Engineer: The target is a flavin reductase like domain-containing protein from Hypericibacter adhaerens, possibly just one domain of it, and the binder is a 69-residue minibinder.

Target sequence: MLRRTLRSLITGVTVVTTFDAEGKPRGFTANSFTSVSLEPPLVLVCIAHRAGSFPAFRAARHFAINILSESQAEISQRFASPLPDKFAGIEYRDETDKAPLIAGSLAWLDCHRHDAVEAGDHLILIGEVTRLGHQDARPLGYCGGDYLRFDSLRPASPAGARAPAASSFTPDARHGGRNP

Starting binder: SEEEKEKEAIELAIIHYFGSVFLSYGIEEPSKEEYEKALKFFKKEYKKHGGDKEKFMKWVKKYSEEERQ

Predicted complex (target, then binder):
């Protein structure tokens, strides 16, 4: 069964958001997020045709992808549900009037719609990233139908403490450049 | 009020059930028809548990877990 097989893949969790034509916030939970391109900077997510928010996202010229932190499993469940008002009690920023940015998220990507591709019972939304940001938080994971918390995201300790015979090393200047 | 408690419990059940079942393979927001069916179903189940939110939610979690298998 396709469903059972797909449950074997560990993913992160996102909530995709937009403002509809009437200015109302809309959003849905997705674990189909993937990066597509660095130049131009493209990402994608998928939305089902039968989703209640589908008309809003089909029409949207802008959307945001909110990568959830480990503390946001309840937000994930809420935006995966068919409730009529998913934003009730949800804190978000809308400073650019482009799309809601959910408070507490690990990372966020503001997207201009680059393309939309029909694929069976889903629409693939391809977005060009125009702004992005992140914070120091642990990601929300999903595998086997369960939300996961990660006790550690540290690299394994090196097998030895031997320093390489190192020449000078130029630090990556982009390390200090945060998205606006 | 008892009516507000019932509404909250049913909404939590809907959130939990769909979050547990539909995310298992990347399913997103269910249809309006699925919402209406779920509302009717969980309203009936809430009454079967005597309107006891804690008892009902314990049952909902177990039911959702069984549906995932």
């Amino acid at each position: 069964m396709l469903r059972r097989t797909l449950r074997s893949l560990i993913t992160g969790v996102t909530v995709v958001t937009t403002f509809d034509a009437e200015g109302k916030p809309r959003g849905f939970t997705a674990n189909s997020f993937t990066s597509v391109s660095l130049e131009p900077p493209l990402v994608l997510v998928c939305i089902a045709h039968r989703a209640g928010s589908f008309p809003a996202f089909r029409a949207a010229r802008h959307f945001a992808i909110n990568i959830l932190s480990e503390s946001q499993a309840e937000i994930s469940q809420r935006f995966a549900s068919p409730l009529p008002d998913k934003f009730a009690g949800i804190e978000y920023r809308d400073e650019t009037d482009k799309a809601p940015l959910i408070a507490g998220s690990l990372a966020w990507l503001d997207c201009h719609r680059h393309d939309a591709v029909e694929a069976g019972d889903h629409l693939i939304l391809i977005g060009e990233v125009t702004r992005l940001g992140h914070q120091d938080a642990r990601p929300l994971g999903y595998c086997g139908g369960d939300y996961l918390r990660f006790d550690s995201l540290r690299p394994a300790s090196p097998a030895g403490a031997r320093a390489p015979a190192a020449s000078s090393f130029t630090p990556d200047a982009r390390h200090g450049g945060r998205n606006p | 009020s008892e009516e507000e408690k019932e509404k909250e419990a049913i909404e939590l059940a809907i959130i939990h059930y769909f979050g547990s079942v539909f995310l298992s393979y990347g399913i997103e927001e269910p249809s309006k028809e699925e919402y209406e069916k779920a509302l009717k179903f969980f309203k009936k189940e809430y009454k079967k548990h005597g309107g006891d939110k804690e008892k009902f939610m314990k049952w909902v979690k177990k039911y959702s877990e069984e549906e995932r298998q």

What is the site like?

Analyst: It spans helices, strands and loops of the target and mixes charged, polar and hydrophobic residues. All the complexes are computed models, and the binding outcomes are predictions drawn from them, not measurements. Each variant is built on and compared with the incumbent, the best design so far.

Engineer: Does S31D+R68K make the starting design a better or a worse binder?

Analyst: Neither; it is predicted to stay comparable. Both mutations are in binder loops, one adding an acid and the other keeping a positive charge. Neither design settles into a reliable placement on the target, so there are no contacts to interpret. The start remains the incumbent.

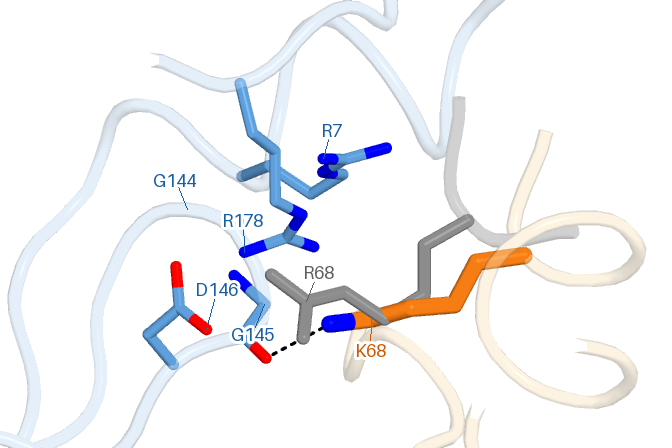
R68K near target R7, G144, G145 and D146, with the old side chain gray, the new one orange and target residues blue. In every panel, a dashed line is a polar contact in that particular model; the discussion ignores those that don't recur across predictions.

Engineer: Is binding worse or better with E34D?

Analyst: Better, in the prediction. The binder now has a credible placement, with D34, in its second helix, forming a salt bridge to target R50. Aspartate keeps the charge on a shorter, less flexible side chain, which may help fix that pairing. E34D is carried forward.

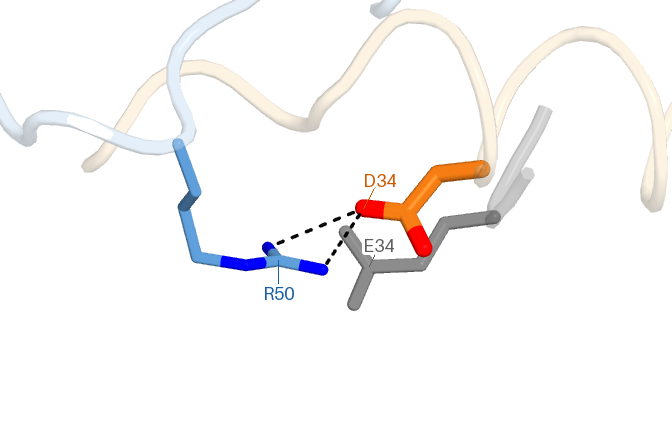
E34D beside target R50.

Engineer: How does I15V+E29L alter the interaction?

Analyst: The predicted interaction is diminished. In the binder's first helix, V15 keeps the isoleucine's contacts with target Q77, R78 and L83. In the binder loop, E29 hydrogen-bonds to target S53 and its backbone and forms a salt bridge with target K86. Leucine loses these bonds, the binder shifts, and its I27 leaves target T29, N31 and Y142. Position 29 is the likelier cause, though the pair isn't separated. Both are dropped.

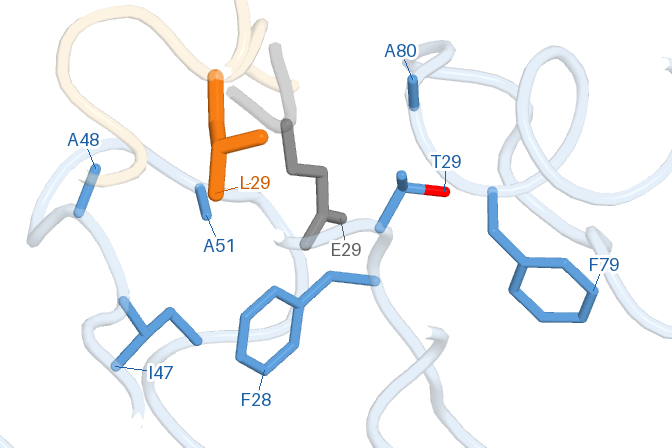
E29L among target F28, T29, A48 and A51.

Engineer: Would you judge the binder better or worse with H16Y?

Analyst: Comparable, by prediction. Neither ring at this first-helix position makes lasting contact with the target. Binder S31 loses its contact with target R50 at no evident cost, and the incumbent stays.

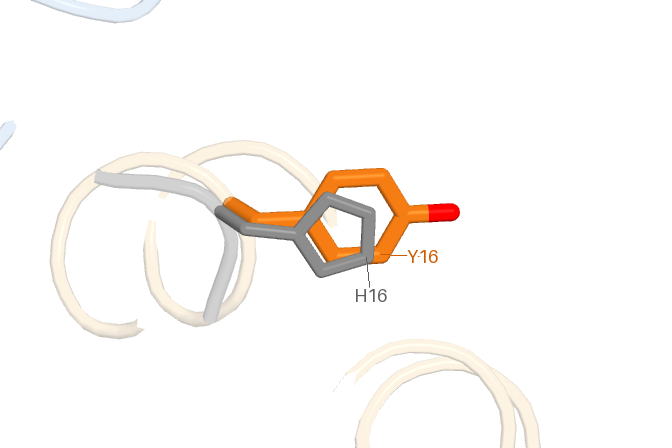
H16Y, with no target residue close enough to draw.

Engineer: Does G19N make binding worse or better?

Analyst: Better, as modeled. Glycine in the first helix only grazes target Q77, whereas asparagine rests against it and hydrogen-bonds to its backbone. That bond plausibly outweighs the losses elsewhere: binder L23 leaves target Y142 and Y147, and binder R68 loses a bond to the backbone of target G145. G19N joins the incumbent.

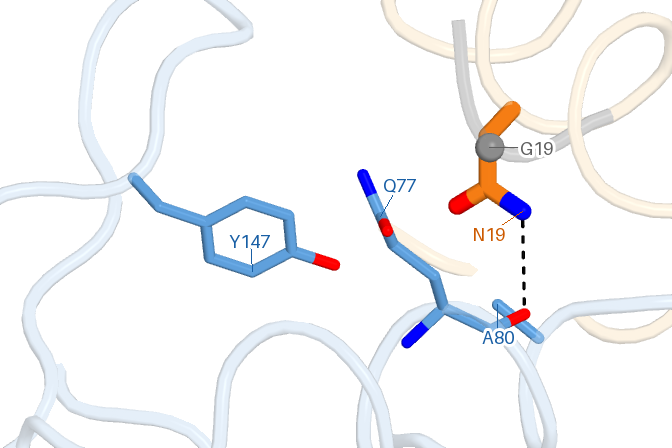
G19N near target Q77, A80 and Y147.

Engineer: State what E11V+I15K does to the interaction.

Analyst: It is predicted to be greatly diminished, and the binder no longer docks convincingly. In the incumbent's first helix, E11 and I15 both lie against target L83, and I15 also meets target Q77. Valine removes an acid from beside target D85, which could help, but lysine puts a charge next to a hydrophobic leucine. I suspect the lysine, without being able to isolate it. Neither is kept.

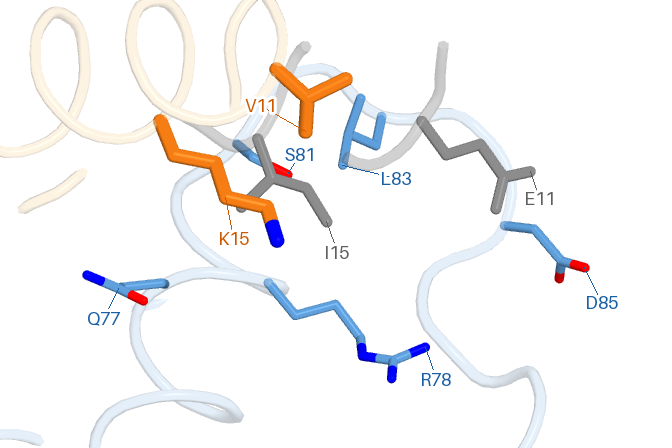
E11V+I15K near target Q77, R78, L83 and D85.

Engineer: Can you assess whether N19T gives a better or a worse binder?

Analyst: A worse one, by prediction. Threonine still touches target Q77 but loses the hydrogen bond to its backbone. Together with the glycine result, that suggests contact alone is insufficient and the reach of asparagine's amide matters. N19 stays.

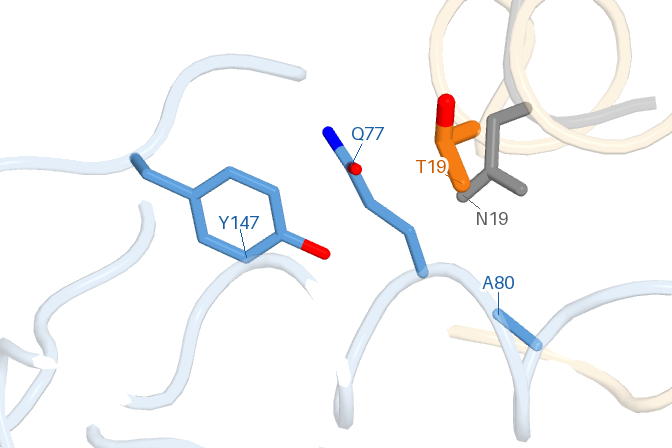
N19T near target Q77, A80 and Y147.

Engineer: Is binding worse or better with F22P?

Analyst: Neither; predicted binding is unchanged. In the binder loop, phenylalanine skims target R50 and proline skims target R3, so the ring seems to contribute little. Neighboring L23 loses its backbone hydrogen bond to target Y142 without a clear penalty. The incumbent stands.

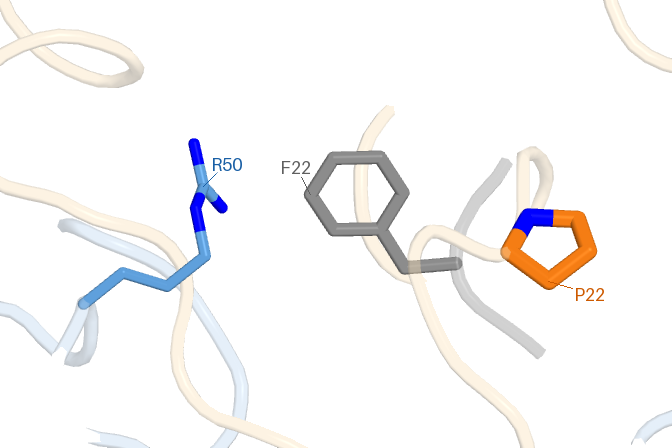
F22P near target R50.

Engineer: How does E29R change the interaction?

Analyst: The modeled interaction is sharply diminished. Arginine gives up the bonds to target S53 and K86, bonding instead to the backbone of target T29 and, through its own backbone, to target R50. The binder shifts, and its I27 comes off target T29 and N31. A long positive side chain probably cannot sit where an acid pairs with lysine. E29 is retained.

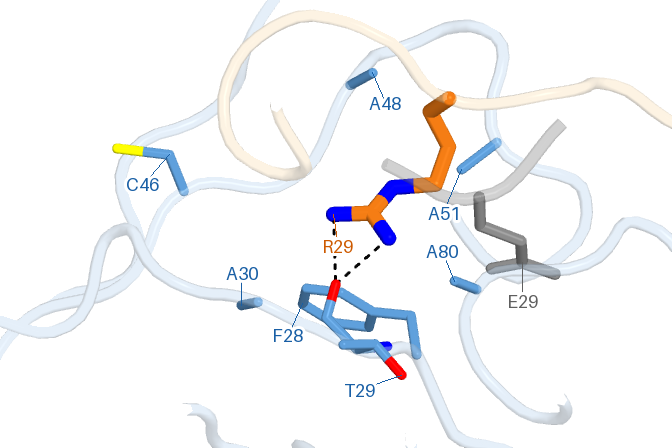
E29R among target F28, T29, A30, A48 and A51.

Engineer: Does E28D turn this into a better or a worse binder?

Analyst: Neither; the two are predicted to be comparable. Both acids at this loop position lean on target A48. Aspartate adds a hydrogen bond to target H122, while binder R68 comes near the similarly charged target R7. These may offset each other, or both may matter little. E28 stays.

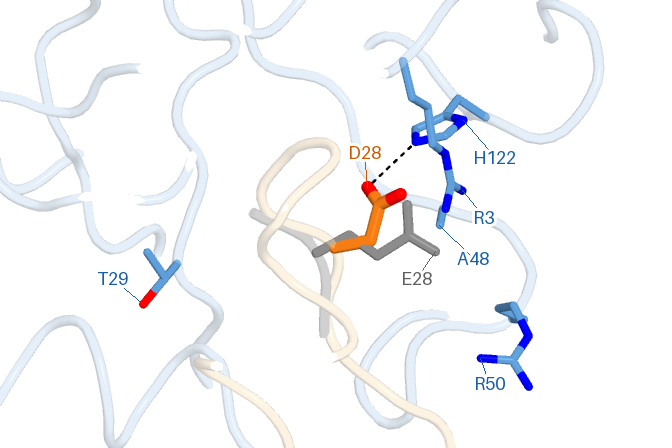
E28D near target A48, R50 and H122.

Engineer: With E28V+Y35K, is binding worse or better?

Analyst: Much worse in the prediction, with no dependable bound arrangement left. In the incumbent, E28 meets target A48, and Y35, in the second helix, covers target P82, L83 and P84. An aromatic ring suits that nonpolar stretch far better than a charged lysine should, but losing the acid at 28 may also contribute. Both are discarded.

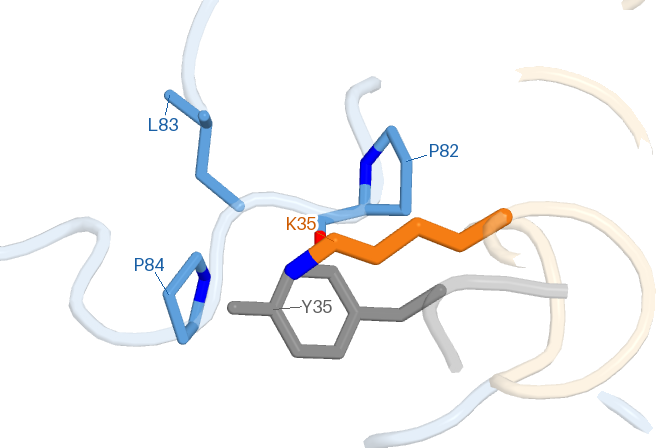
Y35K beside target P82, L83 and P84.

Engineer: State how E29D alters the interaction.

Analyst: It is predicted to be diminished. Aspartate keeps the hydrogen bonds to target S53 and the salt bridge to target K86, so charge isn't the whole story. Elsewhere, binder I14 loses target L83, binder Y25 loses target R3, and binder I27 loses target Y142. Perhaps the shorter side chain holds its bonds only by pulling its surroundings out of place. Glutamate remains.

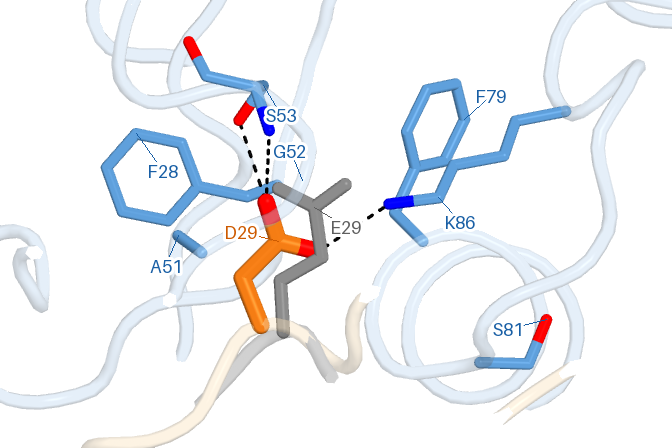
E29D among target F28, G52, S53 and K86.

Engineer: Is the design a better or a worse binder with I27F+K32N?

Analyst: A better binder, according to the models. In the loop, I27 touches target T29, N31 and Y142. Phenylalanine keeps those and extends to target V13, A30, A80 and Y147, apparently filling a largely hydrophobic pocket. Binder E28 also gains a salt bridge with target R50. Position 32, in the second helix, only brushes target G52 either way. The contacts point to F27, but the mutations arrive together, and both are carried forward.

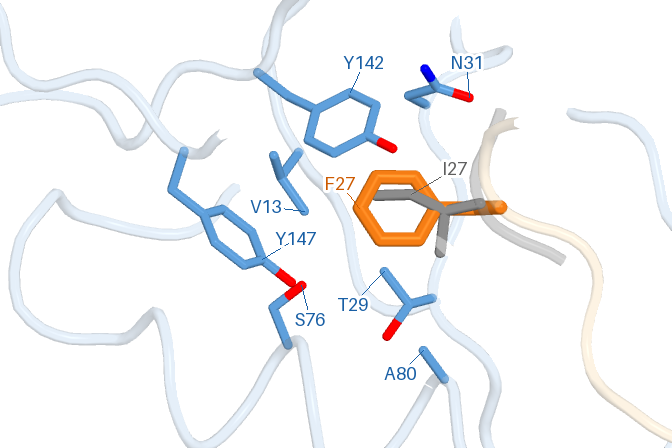
I27F among target V13, T29, N31, A80, Y142 and Y147.

Engineer: Is binding worse or better with S24G?

Analyst: Neither, as predicted. Serine's backbone hydrogen bond to target R7 disappears, leaving this loop position in only glancing contact with target R7, Y142, G144 and G145. That bond seems dispensable, but the incumbent is kept.

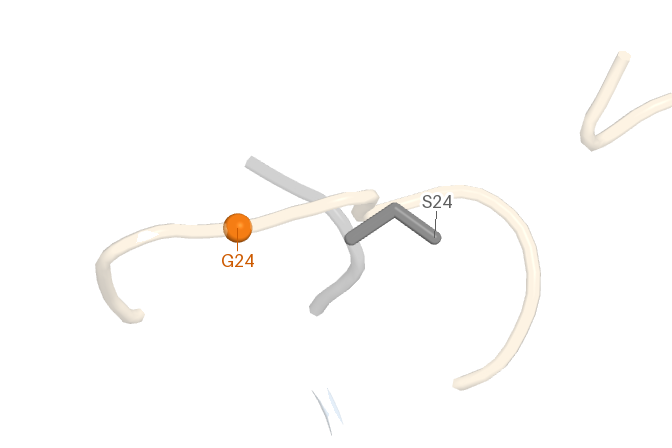
S24G, with the old binder laid onto the new pose and no target residue close enough to draw.

Engineer: What does N19T+F27I do to the interaction?

Analyst: The computed interaction is diminished. T19 again lacks the bond to the backbone of target Q77, and I27 retreats from target V13, A30, A80 and Y147. Binder R68 gains a salt bridge to target D146, which evidently doesn't compensate. Since N19T is unfavorable alone, this doesn't establish how much F27 contributes. N19 and F27 stay.

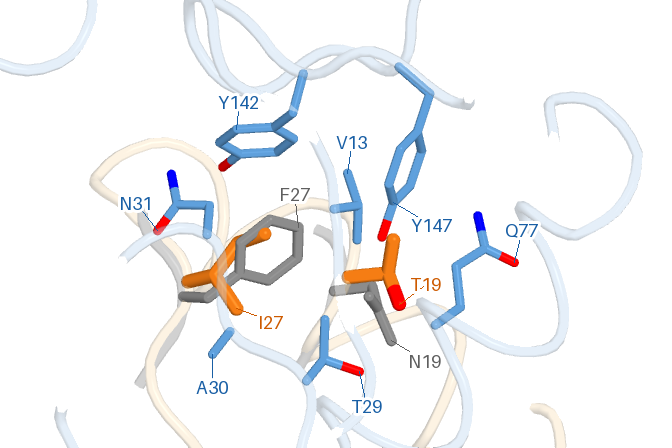
N19T+F27I near target V13, T29, N31, Q77, Y142 and Y147.

Engineer: On the present incumbent, does F22P give a better or a worse binder?

Analyst: Neither; the prediction is again comparable. Position 22 holds no persistent target contact with either residue. Binder Y25 gains contact with target L6, while binder S24 loses its bond to target R7 and binder E28 its salt bridge to target R50. F22 remains.

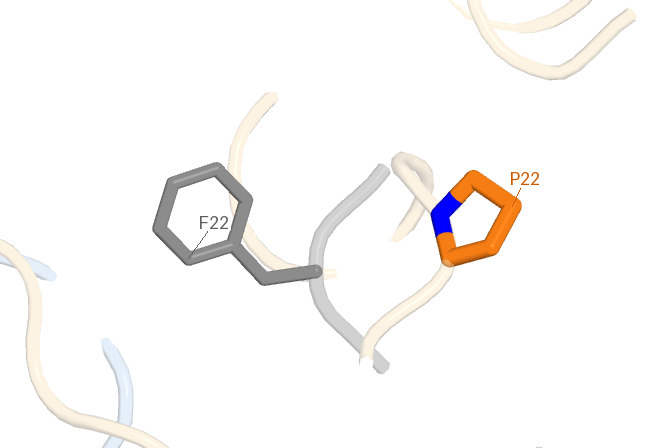
F22P, with the old binder laid onto the new pose and no target residue close enough to draw.

Engineer: Does P30M leave binding worse or better?

Analyst: Far worse, by prediction, and the binder's placement becomes uncertain. P30 nestles against target S81 and P82 and makes a backbone-to-backbone hydrogen bond with target G52. Its ring probably holds the loop in shape beside E29, which a long, flexible methionine would not do. Proline is kept.

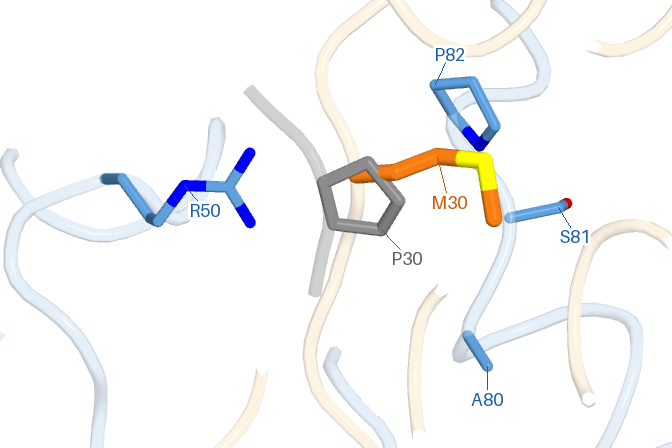
P30M near target R50, A80, S81 and P82.

Engineer: State how S20T+L23P alters the interaction.

Analyst: The predicted interaction is enhanced. Position 20, in the first helix, has no stable target contact before or after. In the loop, P23 gives up leucine's backbone hydrogen bond to target Y142 and only grazes target R3, and binder S24 loses its bond to target R7. The contacts don't explain the gain. Proline might stiffen the loop, but neither mutation is tested alone. Both are carried forward.

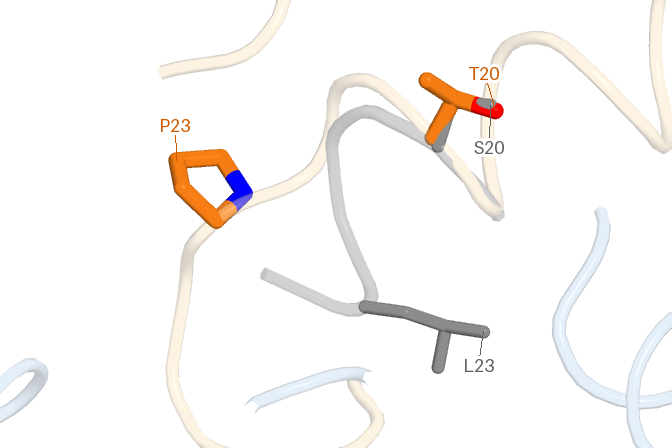
S20T+L23P, with the old binder laid onto the new pose and no target residue close enough to draw.

Engineer: Which design is best overall?

Analyst: That one, carrying G19N+S20T+L23P+I27F+K32N+E34D. It is predicted to bind far better than the start, with a confidently modeled interface.

Final binder: SEEEKEKEAIELAIIHYFNTVFPSYGFEEPSNEDYEKALKFFKKEYKKHGGDKEKFMKWVKKYSEEERQ

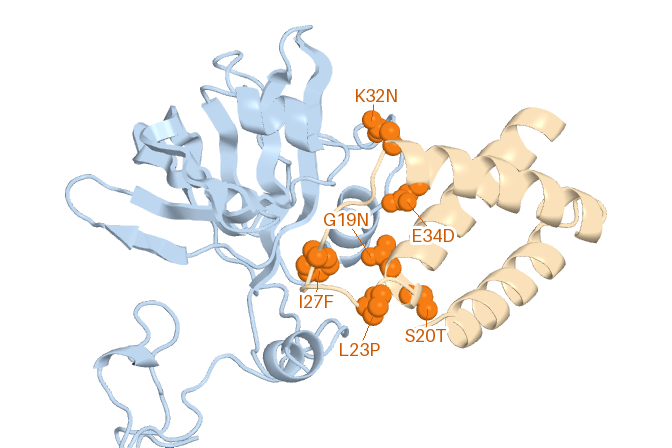
The whole final complex, with the target pale blue, the binder pale orange and side chains that differ from the start as orange spheres.

Engineer: What does this target want from a binder?

Analyst: The predictions favor a closely fitted loop supported by two helices. In the loop, they favor an aromatic F27 in the pocket lined by target V13, A80, Y142 and Y147, a full-length glutamate at 29 reaching target S53 and K86, and proline at 30 against target G52, S81 and P82. From the helices, they favor asparagine at 19 for the backbone of target Q77 and aspartate at 34 for target R50. The target's nonpolar stretch from P82 to P84 is covered by binder I14, I15, F18 and Y35, although none is tested alone.

They disfavor reversing the charge or shortening the side chain at 29, threonine at 19 and methionine at 30. Lysine at 15 or 35 is also best avoided, though each appears only with a second mutation. Binder positions 16, 22 and 24 tolerate the replacements tried, and 28 accepts either acid. An extra hydrogen bond does not by itself improve predicted binding; what seems to count is preserving the loop's fit and the hydrophobic cover beside it.